The starting design is a 91-residue minibinder that rests three helices and a loop against a SnoaL-like polyketide cyclase from Actinomycetes. All structures and binding effects here are computed, and none is an experimental finding.

Target sequence: MDQNVIDRNKFVVRLVTEKGFNEGDLSGISKYFSADYKVNAPGIPPLPPGPQAFHQAVLLFRNAFPDIRVNIEDVIGEADRVYTRFITRGTHTGSLMGIPPTGLPVTIYETTCHRLENGKVVESWIGDNVPNILHQVGALVDRRELARQEKAAH

Starting binder: MKDFSYYVRKAEKAADELKLYLRKGVDSNGKPMSLKSAIKLRKKVDKYYKKAAKEEGDFFDEKAAGRAHESEASGSLKDLKKQARKLKSGR

The two are predicted to dock like this:
């Protein structure tokens, strides 16, 4: 694999992450995504194919966490793949998938894989962090905790 | 032989050094690093990402290219100064 291609792929991924999530700037971002772009994101509502998938993912998080900050810790490229490791922080001050704002902070550790062709992202695999986010904002009940609470109420 | 990859690797090296400073307050040799040196690294990351983007004609938005590193380094110069004060004060 040409090292210039790997480096370009890594740069594209850094760019769309910064521009979309940290800046909230979706202008001109579609040229970095395939028209057939597919997101594999468990726990997120189904996303349309193409650049709109990225747009909707950004809006989901920025609406819930207007102060969102995504820090890329590692970017590793090989062949047509780019792997990223993030730490994402924000405060739950907007609606999150129907959950009213709680004012609680979140810190999310995630890994994402992207496949690129001709300098465009064609497919992404997002780690399932929805349960962790829901837990941190108090919207997820651990069944062990629920059982303990029920026992204590008797 | 200063092409896109040359500038990207220069930017990534500077960003890695800045990340080490933000996590541990040291340079790559383990020696304490000053706020002024960290700010220079931040500007170097910006410089090299912009140079890399210019090697690709108009494929990369120049403004966005200059900010492609901020996800690794806690963001703007303002944010860097705030974090350096926290490291100094222990807050």
């Amino acid at each position: 694999m040409d090292q210039n291609v790997i480096d370009r792929n890594k740069f594209v991924v850094r760019l769309v992450t910064e521009k979309g999530f940290n800046e909230g700037d979706l202008s001109g971002i579609s040229k970095y995504f395939s028209a057939d772009y597919k997101v594999n994101a468990p726990g997120i509502p189904p996303l349309p194919p193409g650049p709109q998938a990225f747009h909707q993912a950004v809006l989901l998080f920025r609406n819930a966490f207007p102060d969102i900050r995504v820090n890329i810790e590692d970017v590793i490229g090989e062949a047509d793949r780019v792997y990223t490791r993030f730490i994402t922080r924000g405060t739950h001050t907007g609606s999150l998938m129907g959950i009213p704002p709680t004012g609680l902070p979140v810190t999310i550790y995630e890994t994402t894989c992207h496949r690129l062709e001709n300098g465009k992202v064609v497919e992404s695999w997002i780690g399932d962090n929805v349960p962790n986010i829901l837990h941190q904002v108090g919207a997820l009940v651990d069944r062990r905790e629920l059982a303990r609470q029920e026992k204590a109420a008797h | 032989m200063k092409d896109f990859s040359y500038y990207v690797r220069k930017a990534e090296k500077a960003a890695d050094e800045l990340k080490l400073y933000l996590r541990k307050g040291v340079d790559s040799n383990g020696k304490p690093m000053s706020l002024k040196s960290a700010i220079k690294l931040r500007k170097k990351v910006d410089k090299y990402y912009k140079k890399a983007a210019k090697e690709e004609g108009d494929f990369f938005d120049e403004k966005a290219a200059g900010r492609a590193h901020e996800s690794e380094a806690s963001g703007s110069l303002k944010d860097l100064k705030k974090q350096a004060r926290k490291l100094k004060s222990g807050r």

The binder's first helix runs along target N4, D7, K10 and R14, its loop reaches K31 and Y32, and its third helix crosses L15 and E18 toward the strand holding I72. All three helices and the loop touch target F11. Each step edits the best design so far, called the reference.

Does R67K improve recognition of the target? Binder R67, in the third helix, forms a salt bridge with target E23.

Prediction: No; recognition is essentially unaffected. Lysine only grazes target E18 and E23, suggesting that the bridge adds little here. R67 stays.

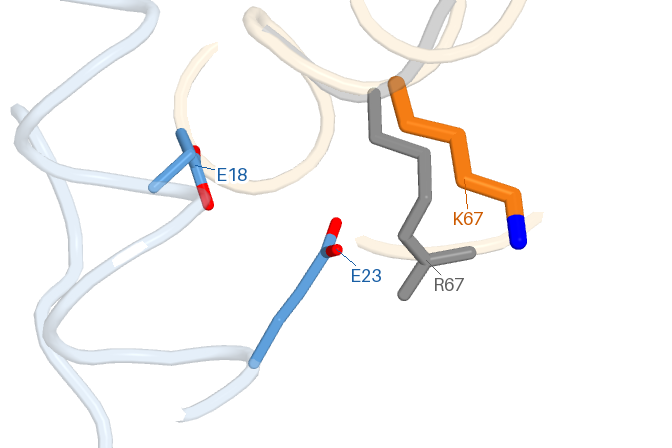
R67K near target E18 and E23, with the old side chain gray, the new one orange and target residues blue. Throughout, dashed lines are the polar contacts of just the one model drawn; some don't hold up in repeat predictions, and the text doesn't count them.

Suppose I'm ordering F59V: is it expected to bind better or worse than the reference? Binder F59, in the loop, leans on target Y32, and its backbone hydrogen-bonds to K31 and Y32.

Prediction: Neither, it's about the same. Valine keeps only the backbone bond to Y32, so the ring seems dispensable in this design. The edit is not kept.

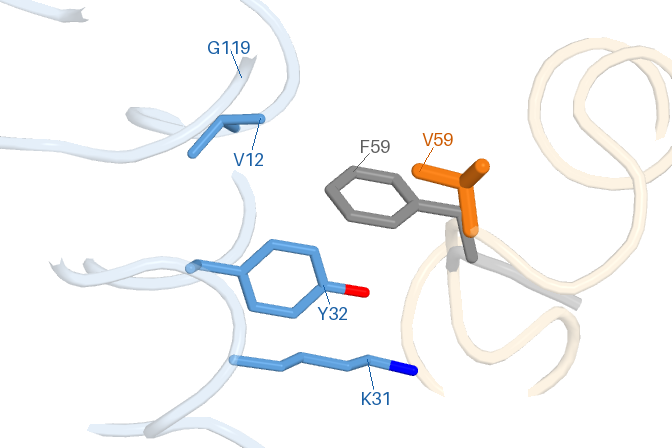
F59V beside target V12, K31, Y32 and G119.

Should I expect V8Y to leave binding intact, or change it? Binder V8, in the first helix, touches target D7.

Prediction: Change it, for the better. Tyrosine lies against target D7, K10 and F11 and hydrogen-bonds to R14, probably covering surface that valine cannot reach. V8Y joins the reference.

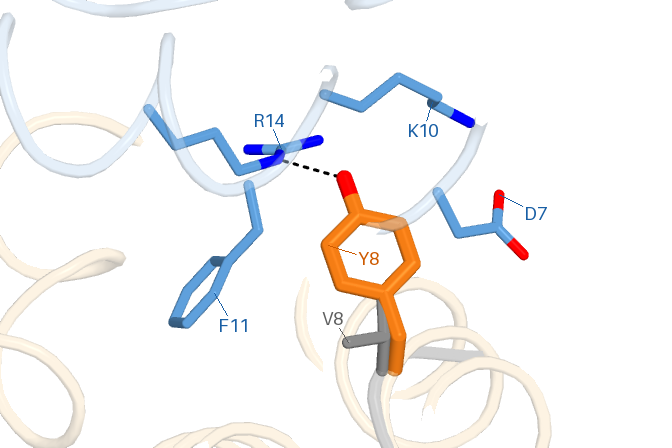
V8Y beside target D7, K10, F11 and R14.

Should Y8Q/E72V be avoided? Binder Y8 has the contacts just described, while E72, in the third helix, forms a salt bridge with target R14.

Prediction: Yes, binding drops sharply. The variant has no reliable placement on the target. Removing an aromatic ring and a charge partner together may be too much, though neither edit can be blamed alone.

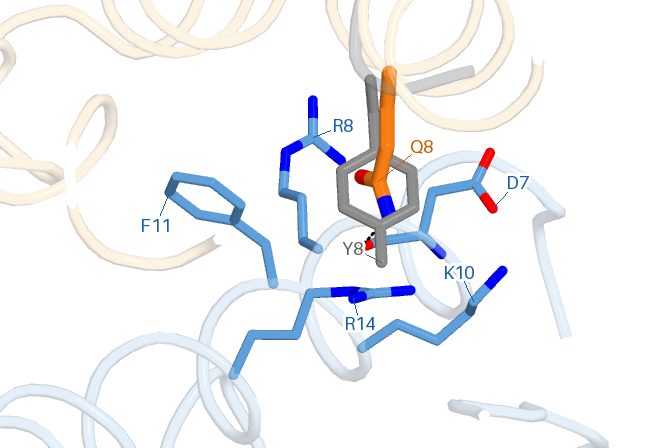
Y8Q with target D7, R8, K10, F11 and R14.

Is A64S/A68V predicted to bind less well than the reference? In the binder's third helix, A64 touches target K19 and A68 touches target F11.

Prediction: No, it is expected to bind better. Serine only brushes target L15 and K19, while valine settles against R14, and binder E72 loses its bridge to that arginine. Extra nonpolar bulk at 68 may help, but the two effects are not separated. Both edits carry forward.

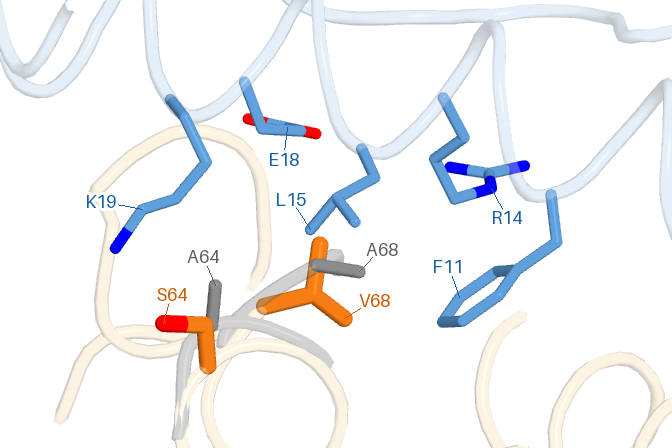
A64S/A68V among target F11, R14, L15, E18 and K19.

Does F4W/A65T improve recognition? Binder F4, in the first helix, rests on target D7, R8 and F11, and A65, in the third, also meets F11.

Prediction: No, recognition worsens greatly. No dependable bound arrangement emerges. Both edits add bulk around target F11, so crowding by either is plausible, and the pair is dropped.

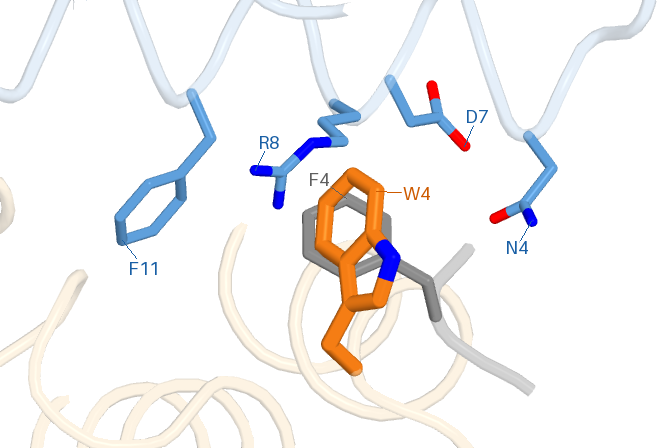
F4W with target N4, D7, R8 and F11.

If I order the reversion Y8V, is it predicted to bind better or worse? Binder Y8 still covers target D7, K10 and F11, though in this reference it lacks the bond to R14.

Prediction: Neither, it's about the same. Valine hardly reaches target D7. Tyrosine's earlier advantage may depend on its surroundings, or a new salt bridge from binder R67 to target E18 may compensate. Y8 stays.

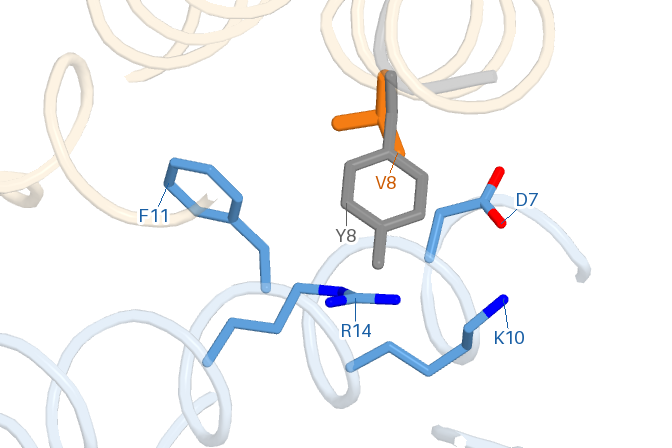
Y8V near target D7, K10, F11 and R14.

Should I expect Y8F to change binding? It removes the hydroxyl from the binder ring lying on target D7, K10 and F11.

Prediction: Binding stays intact. Phenylalanine touches the same residues, so the hydroxyl appears unnecessary here. The reference is unchanged.

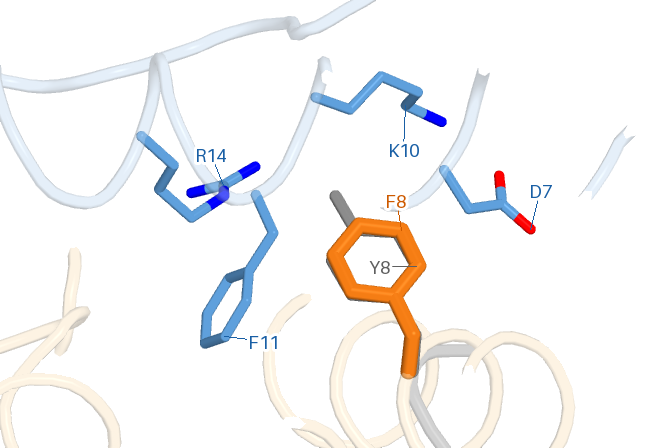
Y8F near target D7, K10, F11 and R14.

Should F59D be avoided? Binder F59 now nestles among target R8, V12, Y32 and G119, with backbone bonds to K31 and Y32.

Prediction: Yes, binding falls steeply. Aspartate makes only glancing contact with target K31 and Y32. Since valine is tolerated in the starting design, the likely problem is placing a charge in a partly nonpolar site, more than losing the ring.

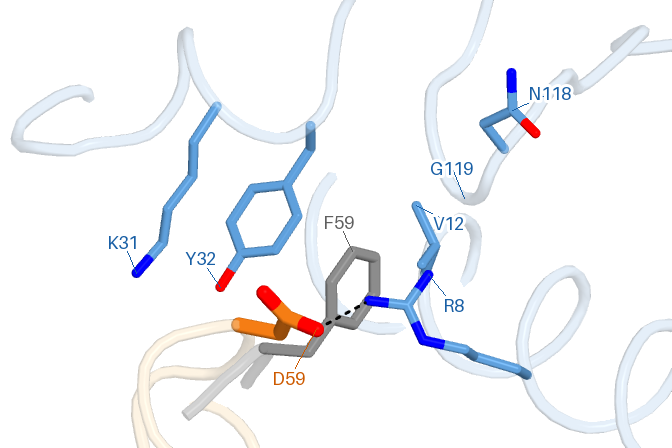
F59D among target R8, V12, K31, Y32 and G119.

Would V68I be expected to bind less well than the reference? Binder V68 rests against target R14.

Prediction: No, it is predicted to bind better. With one more carbon, isoleucine keeps R14 and also reaches target F11 and L15, probably filling this hydrophobic patch more completely. Binder Y49 also gains contact with target R14, and binder A53 with target F11. V68I carries forward.

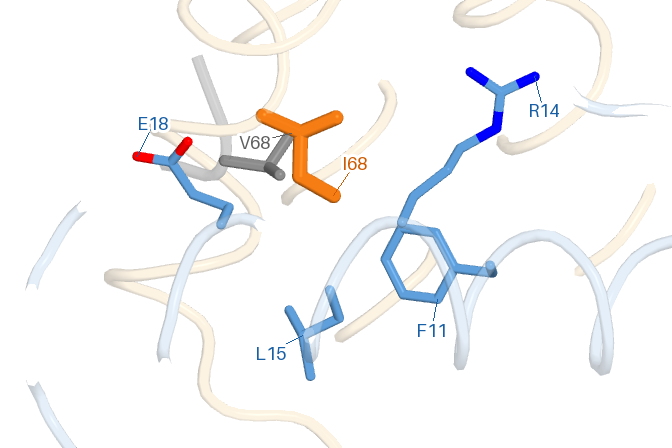
V68I beside target F11, R14, L15 and E18.

Does S64K improve recognition? Binder S64 now touches target L15 and K19 and hydrogen-bonds to E23.

Prediction: No; recognition is about the same. Lysine stays against target K19 and adds a salt bridge to D25 and hydrogen bonds to S27, but gives up L15 and E23. The trade may simply balance out, and S64 stays.

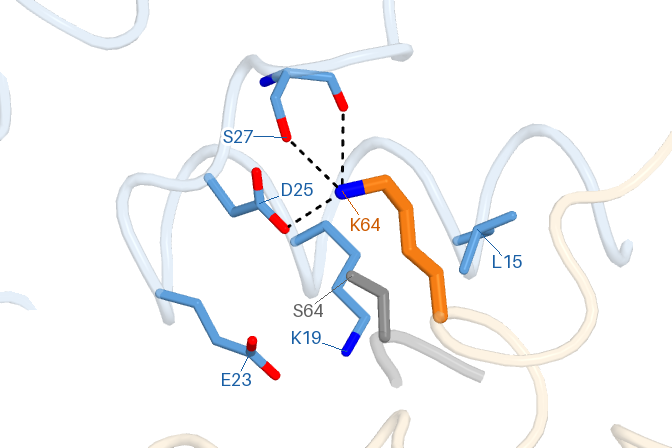
S64K with target L15, K19, E23, D25 and S27.

I'm considering ordering S71A: is it expected to bind better or worse? Binder S71, in the third helix, sits against target I72, and their backbones share a hydrogen bond.

Prediction: Much worse. Alanine loses I72 and only skims target E18. It could in principle make the same backbone bond, so the contacts don't fully explain the loss; serine may support the local geometry.

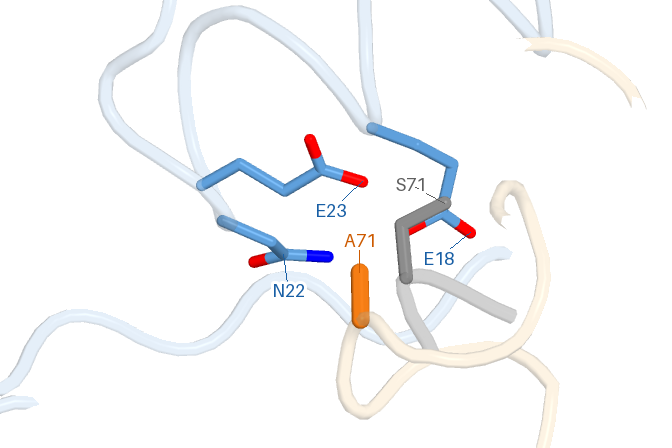
S71A near target E18, N22 and E23, with the old binder laid onto the new pose.

Should I expect F60I to leave binding intact, or change it? From the binder's loop, F60 reaches target R8, F11, V12, L15 and Y32.

Prediction: Change it, much for the worse. Isoleucine retains only F11. A shorter, branched side chain apparently cannot span the pocket as the flat ring does.

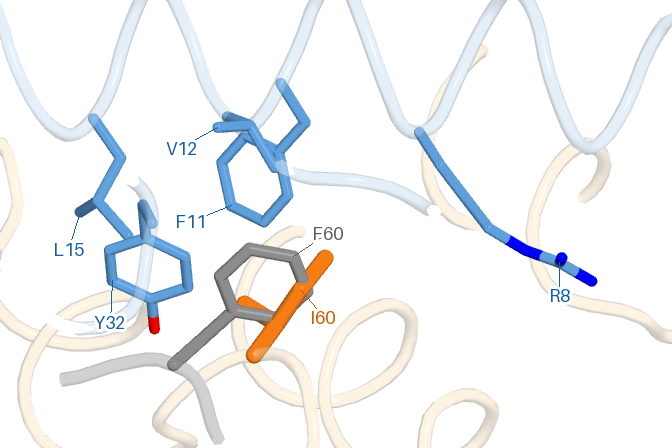
F60I among target R8, F11, V12, L15 and Y32.

Should F59Q/E72A be avoided? Binder F59 touches and hydrogen-bonds to target K31 and Y32, and binder E72 again bridges to target R14.

Prediction: Yes, binding drops heavily. Glutamine keeps just a backbone bond to target Y32, and alanine scarcely meets R14 or I72. Lost loop packing, lost charge pairing or both could be responsible.

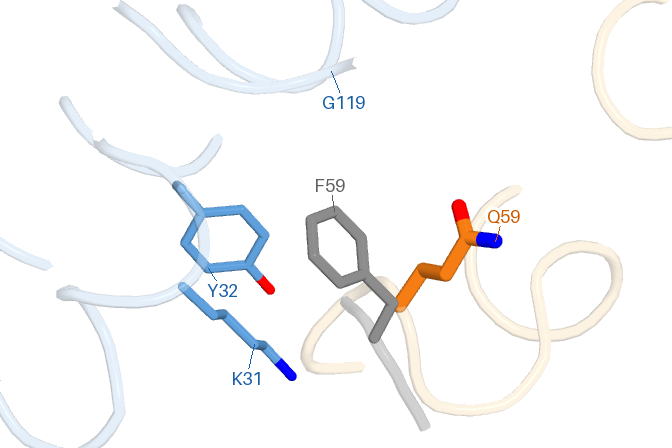
F59Q beside target K31, Y32 and G119.

Is D61S predicted to bind less well than the reference? Binder D61, in the loop, forms a salt bridge with target K19 and a backbone bond with Y32, but lies near the like-charged D25.

Prediction: Yes, less well. Serine is left with faint contact to target Y32. The lost interactions probably outweigh any relief from repulsion.

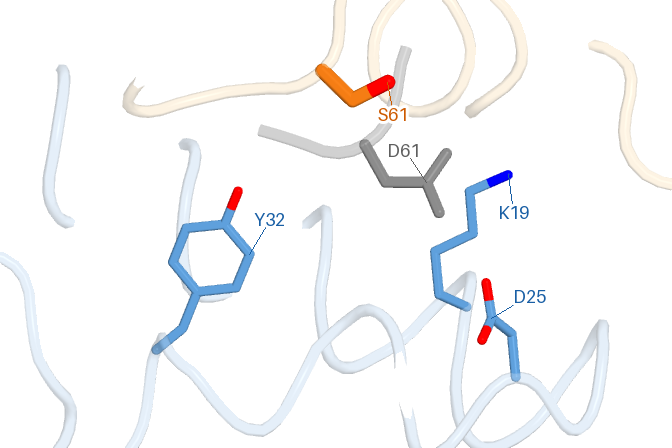
D61S near target K19, D25 and Y32.

Does F60Y improve recognition? It adds a hydroxyl to the binder ring seated among target R8, F11, V12, L15 and Y32.

Prediction: No, recognition is far worse. Tyrosine keeps F11, V12 and L15 but loses R8 and Y32. This largely nonpolar pocket may offer the hydroxyl neither room nor a partner.

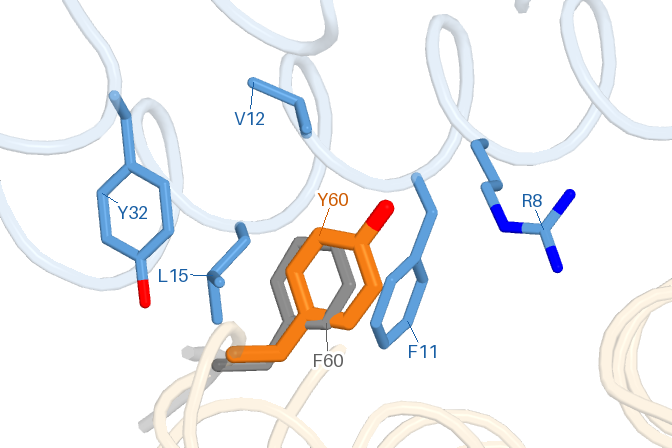
F60Y among target R8, F11, V12, L15 and Y32.

If I order Y8W, is it expected to bind better or worse? Binder Y8 covers target D7, K10 and F11 and once more hydrogen-bonds to R14.

Prediction: Far worse. The binder can no longer be placed with confidence. Valine and phenylalanine are both tolerated in an earlier reference, so tryptophan's double ring is probably too large.

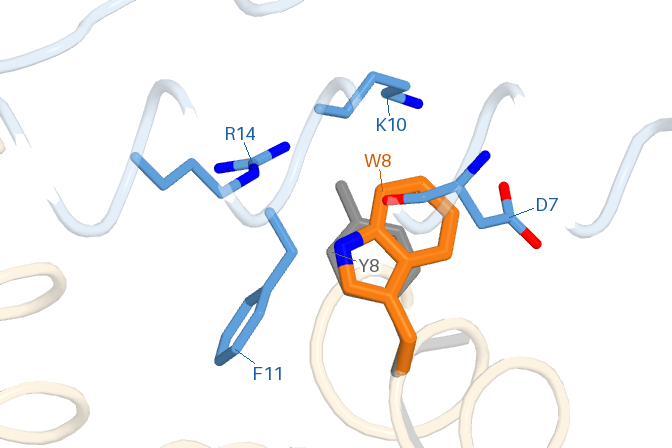
Y8W laid onto the earlier design's pose, near target D7, K10, F11 and R14.

Should I expect Y49H/S71D to leave binding intact, or change it? Binder Y49, in the second helix, touches target F11 and hydrogen-bonds to R14, while binder S71 pairs with target I72.

Prediction: Change it, for the worse. The binder shifts, histidine keeps only F11, and aspartate leaves I72 for a faint touch on target R69. Either lost attachment could explain the drop.

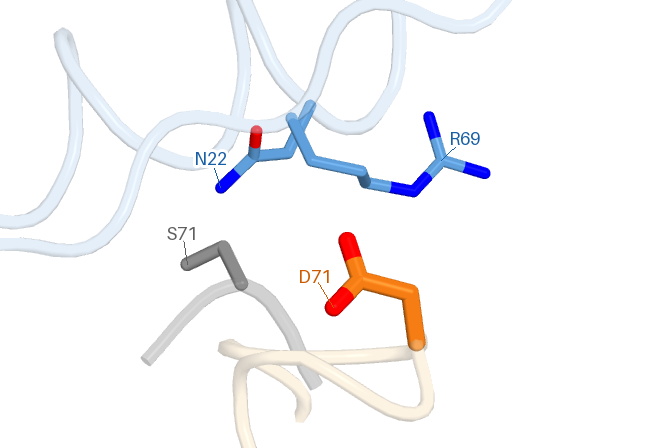
S71D near target N22 and R69, with the old binder laid onto the new pose.

The best design overall is V8Y/A64S/A68I relative to the start. Its modelled interface is confident, and it is predicted to bind far better than the starting design.

Final binder: MKDFSYYYRKAEKAADELKLYLRKGVDSNGKPMSLKSAIKLRKKVDKYYKKAAKEEGDFFDEKSAGRIHESEASGSLKDLKKQARKLKSGR

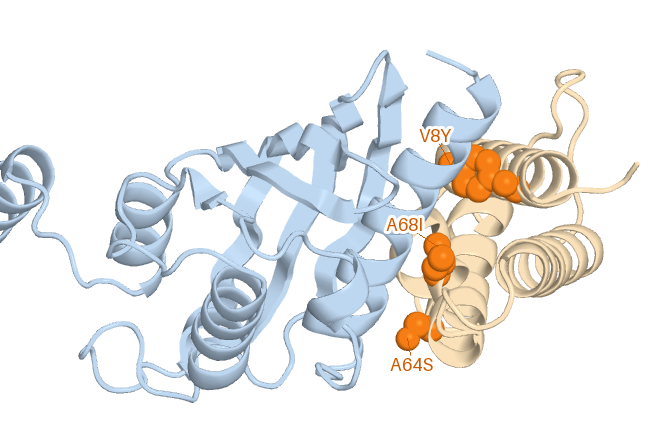
The final complex, with the target pale blue, the binder pale orange and side chains that differ from the start as orange spheres.

The predictions favor closely fitted nonpolar side chains around target F11, V12, L15 and Y32. On the binder, that means phenylalanine at 60, isoleucine at 68 and a hydrophobic residue at 59. Position 8 suits tyrosine, although phenylalanine and valine match it in one background. Around this core, the predictions favor binder S71 against target I72 and binder D61 opposite target K19, while positions 64 and 67 accept lysine without benefit.

Binder F4, Y49, A65 and E72 are sensible to keep, though the evidence comes only from paired edits. For predicted binding, the things to avoid are tryptophan at 8, aspartate at 59, isoleucine or tyrosine at 60, serine at 61 and alanine at 71.